Interviewer: The target is an ABM domain-containing protein from Alphaproteobacteria: MAIMMISDVAGQSVEGYERVLETVQPHYADAQGFLMHSAHATEGGWRIVEVWESREDAGRFFAQHVAPNLPKGIQPKARFESLHTLVRR

The starting binder is a nanobody: EVQLVESGGGLVQAGGSLRLSCAASGFISSILAMTWYRQAPGKEREWVAAISSSGRTWYADSVKGRFTISRDNSKNTVYLQMNSLKPEDTAVYYCNVLNFGPDGYWTNYWGQGTQVTVSS

A model of the two together, with the target as the first chain:
């Protein structure tokens, strides 16, 4: 059953987000369990919304590719929701 | 509100072994993953190994077969056994935990690092 990750990245800027994305984006195509990445600016920073097949898959990708490239002082806060339904193209 | 203290670094000859420890303290309710990273002078921080709450492990290709990650849930401690060390393993090693906090969010925390130096 797929899960949705909602991550709030306080203090992240558009430049900071884009720098991380530039480094990690090539890895999404081969990431086990990856289904979708989206992001938008918020008042206090940046919000990431992703869909994965499991929390472990999302956590592994974060550890392997995202965490080492985060700007210093940036600490994402995430929660996971189980998806009842996922419809894709 | 979570503190991580790495230990076990030091100077060792190529081919030798070291065991790193990372003890987590503070408010800890559930740890999704514990991860080791390293950063050599003038280089980007790179991922080394991870262990999930279920005990699954993953390793970077550069350390696979030489390093072993493990955890002691009763102590909230993760270990990295490093065998067959090479000069290119020289770096500051950092641990990171992804912890479920009282606010209902998963947040990652970093340690301050421990130096590993491998001489030829």
């Amino acid at each position: 059953m797929a899960i949705m990750m909602i991550s709030d990245v306080a203090g992240q800027s558009v430049e900071g987000y884009e720098r991380v994305l530039e480094t990690v984006q090539p890895h999404y195509a081969d990431a086990q369990g990856f289904l979708m990445h989206s992001a938008h600016a918020t008042e206090g920073g940046w919000r990431i919304v992703e869909v994965w097949e499991s929390r472990e898959d999302a956590g592994r990708f974060f550890a392997q590719h995202v965490a080492p490239n985060l700007p210093k002082g940036i600490q994402p806060k995430a929660r996971f929701e189980s998806l009842h339904t996922l419809v894709r193209r | 509100e979570v503190q991580l203290v790495e230990s076990g670094g030091g100077l060792v000859q190529a081919g030798g072994s070291l065991r790193l420890s990372c003890a987590a303290s503070g408010f800890i309710s559930s740890i999704l993953a514990m991860t080791w990273y390293r950063q050599a002078p003038g280089k980007e921080r790179e991922w080394v190994a991870a262990i999930s709450s279920s005990g699954r492990t993953w390793y970077a290709d550069s350390v696979k077969g030489r390093f072993t990650i493990s955890r002691d849930n009763s102590k909230n401690t993760v270990y990295l056994q490093m065998n067959s060390l090479k000069p290119e393993d020289t770096a500051v090693y950092y641990c990171n935990v992804l912890n479920f906090g009282p606010d209902g969010y998963w947040t990652n925390y970093w340690g301050q690092g421990t130096q590993v130096t491998v001489s030829s």

Where do they meet?

Designer: All structures and binding effects here come from computation, with no laboratory measurement behind them. Numbering is sequential along each chain, not an antibody scheme. The nanobody's CDR3 lies along target residues Q75 to F80, with binder W106 hydrogen-bonded backbone to backbone with target A78. CDR2 and the framework cover the target's helical stretch from E56 to P68.

Interviewer: What does Y105E do in CDR3?

Designer: It ranks far worse. The tyrosine rests against target K77, A78 and R79, whereas the glutamate variant has no reliable pose. Those basic neighbors might seem to invite an acid, but nonpolar contact probably matters more.

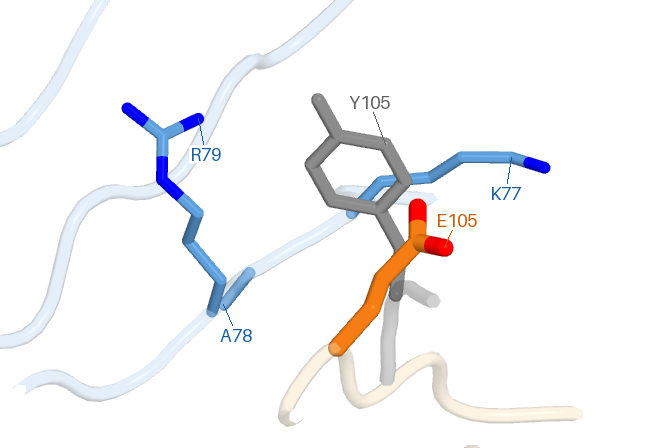
Y105E beside target K77, A78 and R79, with the old side chain gray, the new one orange and target residues blue. Here and below, any dashes link polar atoms that lie close in one sampled model; the discussion ignores those that don't recur across predictions.

Interviewer: And S54D+R56Y in CDR2?

Designer: The pair is predicted to diminish binding. D54 gains a salt bridge to target R60, and Y56 leans on that arginine, but the bridge to target E56 disappears. The binder shifts, costing framework contacts with target A63 and P68.

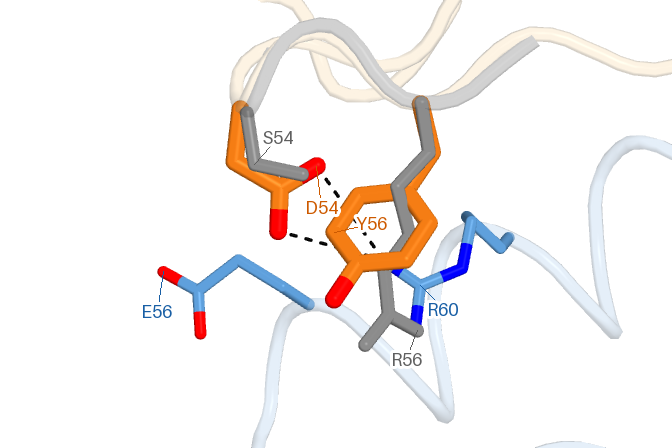
S54D+R56Y near target E56 and R60, with the old binder overlaid on the new pose.

Interviewer: How about T107D+N108S in CDR3?

Designer: That is predicted to destabilize the complex severely. Both original residues engage target Q75, and N108 also touches target F62. No dependable pose emerges, and either swap could be responsible.

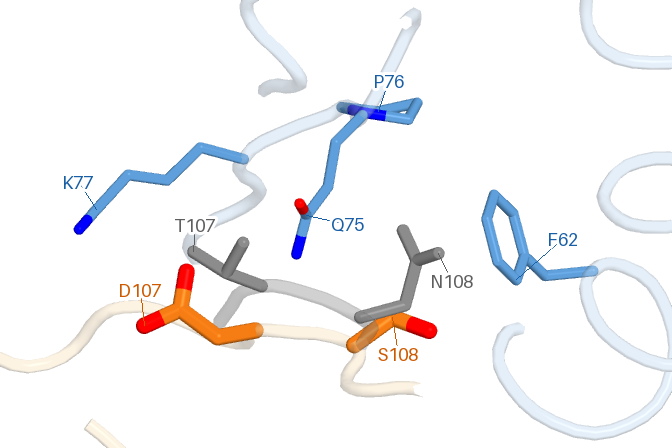
T107D+N108S with target F62, Q75, P76 and K77.

Interviewer: What about G104N+W106R, in the same loop?

Designer: It ranks far worse, with no trustworthy pose. G104 only grazes target R79, but W106 covers target A78 and F80. A charged arginine plausibly suits that nonpolar patch poorly, though losing a flexible glycine could also hurt.

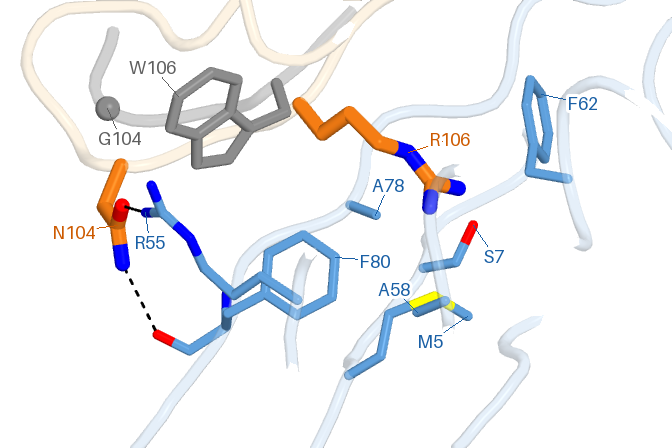
G104N+W106R with target residues including M5, F62, A78 and F80.

Interviewer: And L32H+S52R, across CDR1 and CDR2?

Designer: This variant ranks worse. H32 loses leucine's faint contact with target R55 and F80. R52 sits against target E56 as serine does, adding charge without forming a salt bridge.

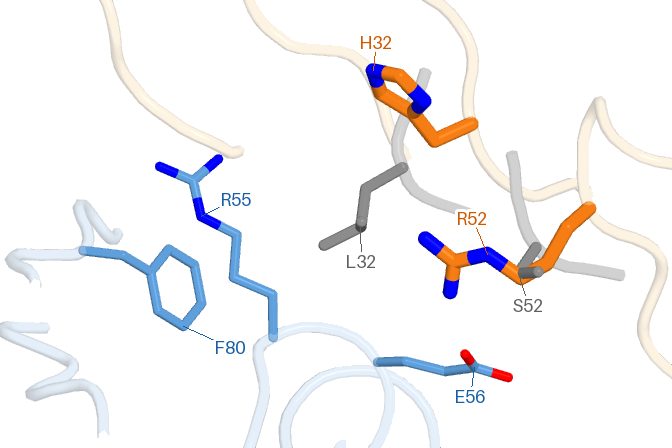
L32H+S52R near target R55, E56 and F80.

Interviewer: What happens with W106I alone?

Designer: It is predicted to diminish binding. Isoleucine touches target F62 and A78 but misses F80, and its backbone bond moves from A78 to P76. The pose shifts, and binder D103 loses its salt bridge to target K77. Tryptophan's broad ring may hold the loop in register.

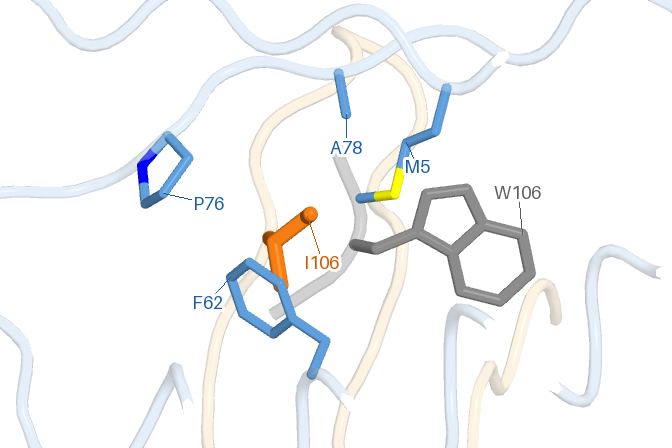
W106I with target M5, F62, P76 and A78, the old binder overlaid on the new pose.

Interviewer: And Y105L?

Designer: It is predicted to boost binding and becomes the incumbent, the best design so far. Leucine keeps the contacts with target K77, A78 and R79, while binder T107 gains a hydrogen bond to K77. A compact hydrophobic side chain seems sufficient along this strand.

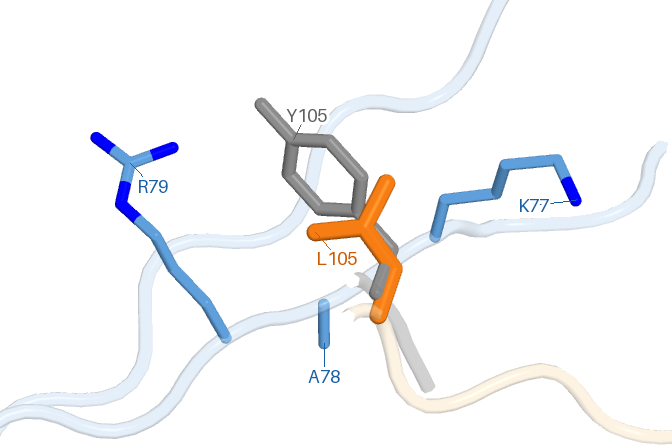
Y105L against target K77, A78 and R79.

Interviewer: What does W58Y+T107S add, in CDR2 and CDR3?

Designer: It ranks better, so both swaps carry forward. Y58 stays against target R60 and adds a hydrogen bond to it. S107 hydrogen-bonds to target Q75 and the P76 backbone. These polar links may outweigh the lost salt bridge between binder R56 and target E56.

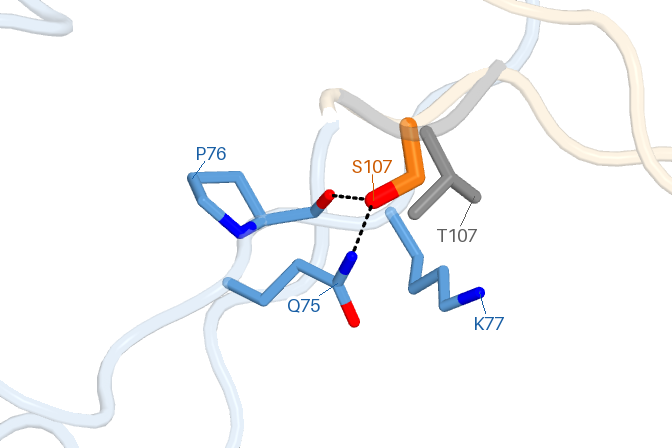
T107S beside target Q75, P76 and K77.

Interviewer: How does S52Y+L105W fare?

Designer: The pair is predicted to destabilize the complex. Y52 spreads onto target G59 and R60, and W105 reaches target D8. Yet serine's hydrogen bond to target E56 goes, as do S107's to target Q75 and P76. The extra bulk may disturb the fit.

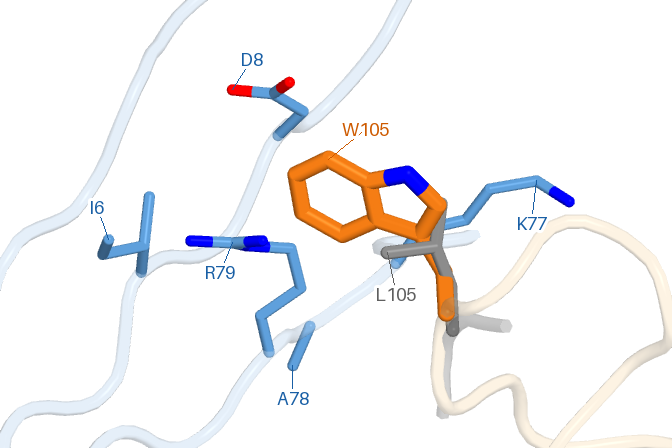
L105W with target I6, D8, K77, A78 and R79.

Interviewer: And Y58F+N108L?

Designer: It is predicted to diminish binding sharply. F58 still touches target R60 but has no hydroxyl to bond with it. L108 keeps target F62 but loses the backbone bond to Q75, and binder D103's salt bridge breaks. The two effects cannot be separated.

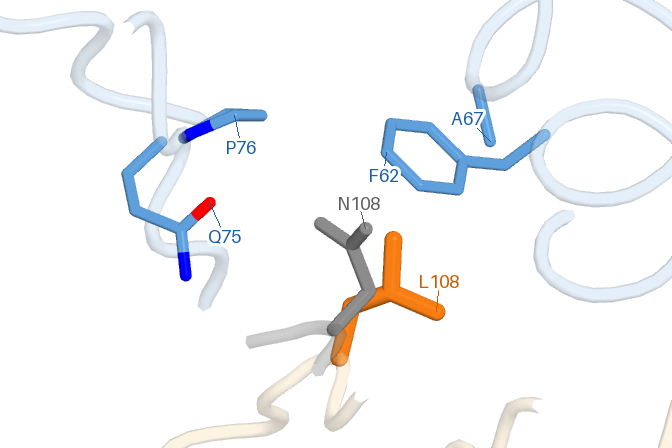
N108L with target F62, A67, Q75 and P76.

Interviewer: What about R56Y+W106T?

Designer: Far worse than the incumbent is how it ranks, and no convincing pose forms. Removing binder R56 might ease repulsion from target R60, but threonine is probably too small to replace tryptophan against target R55, A78 and F80.

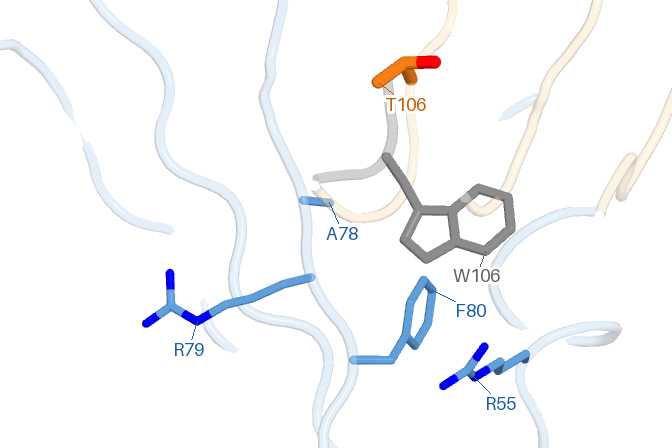
W106T with target R55, A78, R79 and F80.

Interviewer: And L98F+D103Y in CDR3?

Designer: The complex is predicted to be strongly destabilized, with its pose left uncertain. L98 fits against target G59 and F62, where a ring may be crowded. Tyrosine also cannot reproduce D103's salt bridge to target K77.

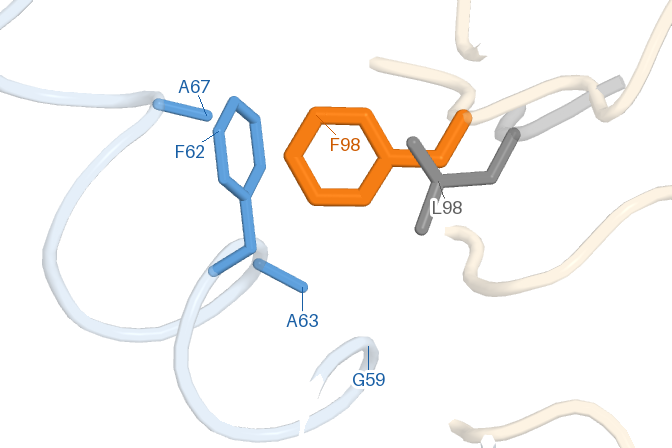
L98F with target G59, F62, A63 and A67.

Interviewer: What does S107P+Y109F do to that loop?

Designer: It ranks far worse. Proline lacks serine's hydrogen-bond donors and scarcely reaches target Q75, while F109 makes no lasting contact. The pose shifts, breaking binder W106's backbone bond to target A78. Proline may distort the loop's pairing with the strand.

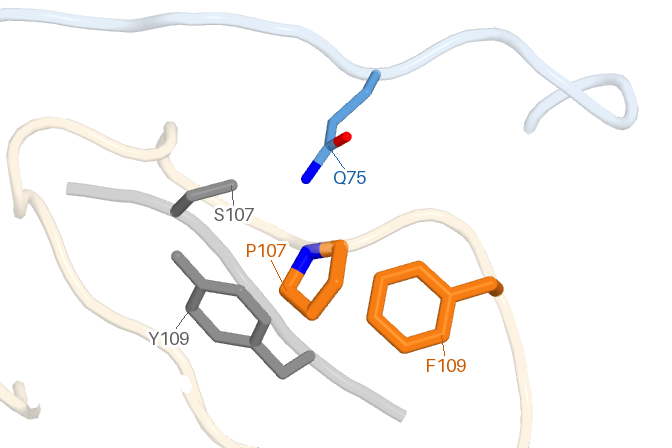
S107P+Y109F near target Q75, with the old binder overlaid on the new pose.

Interviewer: And S52N+Y58N in CDR2?

Designer: This is predicted to diminish binding greatly. N52 retains a hydrogen bond to target E56, but N58 only brushes target R60 and Q64. Asparagine seems too short to provide tyrosine's surface and reach.

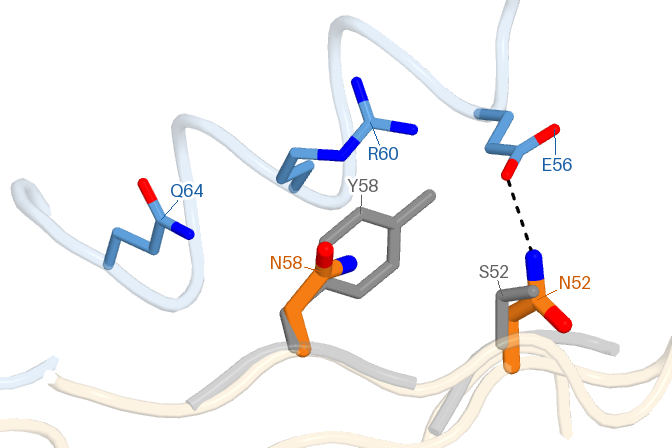
S52N+Y58N with target E56, R60 and Q64.

Interviewer: How about L32R+Y58R?

Designer: That variant ranks far worse and yields no credible pose. In the incumbent, L32 touches target R55 and Y58 touches target R60. Each swap puts arginine beside arginine, so repulsion is a likely cause.

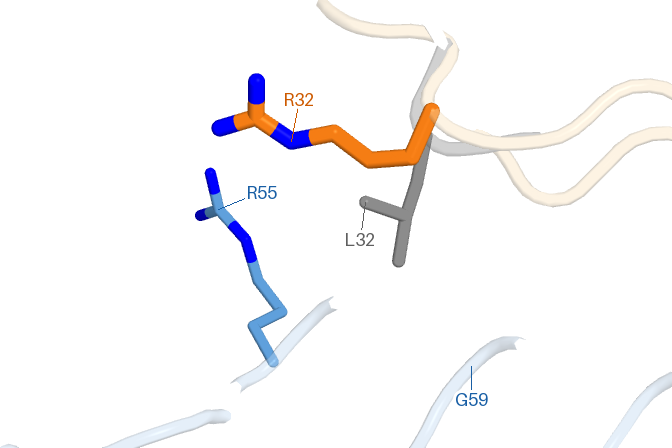
L32R near target R55 and G59, with the variant overlaid on the earlier design's pose.

Interviewer: And S52T+L98Y?

Designer: Together they are predicted to destabilize the complex. T52 loses the hydrogen bond to target E56. Y98 leaves target G59 and F62 for F80, suggesting that a ring fits poorly in leucine's space.

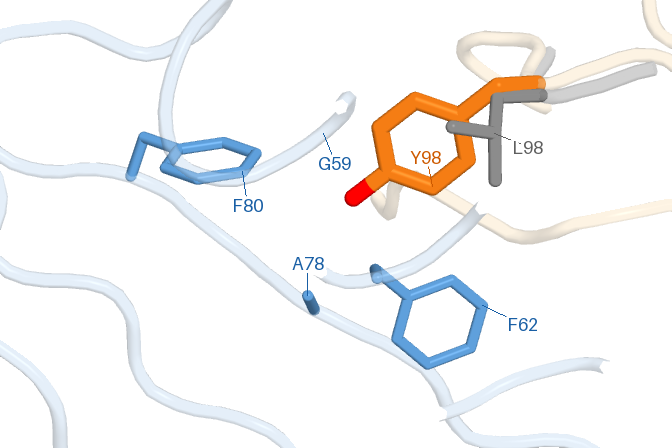
L98Y with target G59, F62, A78 and F80.

Interviewer: What about A33L+N108M, in CDR1 and CDR3?

Designer: It ranks better and takes over as incumbent. L33 lightly touches target G59, R60 and A63, where alanine makes no steady contact. M108 keeps both target F62 and the backbone bond to Q75, perhaps because it is unbranched and flexible. Binder Y58's hydrogen bond moves from target R60 to E56. Either swap could explain the gain.

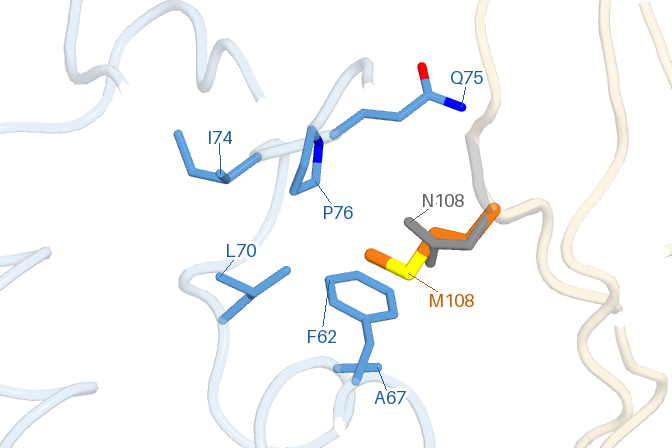
N108M with target residues including F62, A67, L70 and Q75.

Interviewer: And I31D+N99G, also in CDR1 and CDR3?

Designer: The pair is predicted to boost binding, and both swaps stay. D31 forms a salt bridge with target R55, where isoleucine has no stable partner. G99, like asparagine, makes no steady target contact, but it may free neighboring F100, which now settles against target R55 and F80.

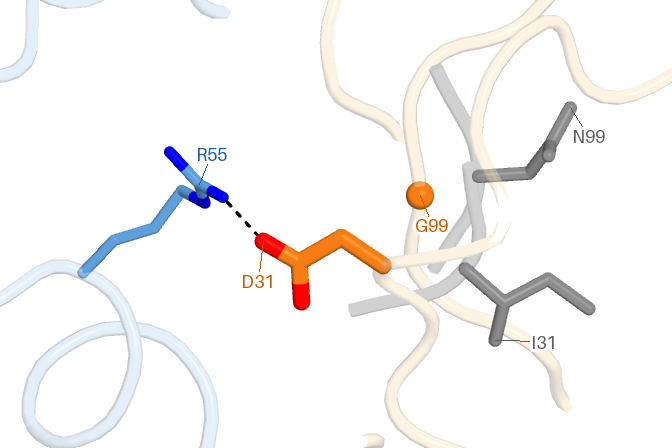
I31D+N99G with target R55.

Interviewer: Which design is best overall?

Designer: That one, carrying I31D+A33L+W58Y+N99G+Y105L+T107S+N108M. It ranks far better than the start, with a confidently predicted interface.

Its sequence is: EVQLVESGGGLVQAGGSLRLSCAASGFISSDLLMTWYRQAPGKEREWVAAISSSGRTYYADSVKGRFTISRDNSKNTVYLQMNSLKPEDTAVYYCNVLGFGPDGLWSMYWGQGTQVTVSS

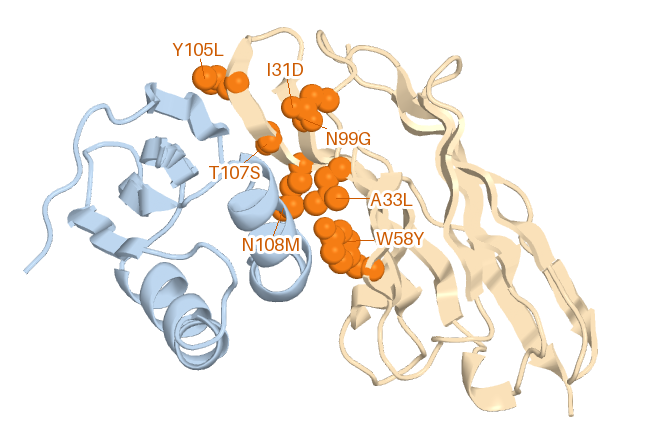
The final complex, with the target pale blue, the binder pale orange and side chains that differ from the start as orange spheres.

Interviewer: What does this target want from a binder?

Designer: The predictions favor a CDR3 that pairs with the target's Q75 to F80 segment. Binder W106 appears central, bonding to the target A78 backbone and covering M5, G59 and F80. Around it, the favored binder residues are a compact hydrophobe at 105, a small hydrogen-bonding side chain at 107, and methionine at 108 against target F62, A67 and L70.

On the helical face, they favor leucines at binder 33 and 98 against target G59, tyrosine at 58 against target R60, and the framework's aromatic contacts. Charges work where they find partners: binder D31 with target R55, D103 with target K77, and R56 with target E56.

They disfavor glutamate at binder 105 and replacing W106. With less certainty, since these swaps come in pairs, they also argue against proline at 107, rings at 98, anything larger than serine at 52, and new arginines facing the target's own.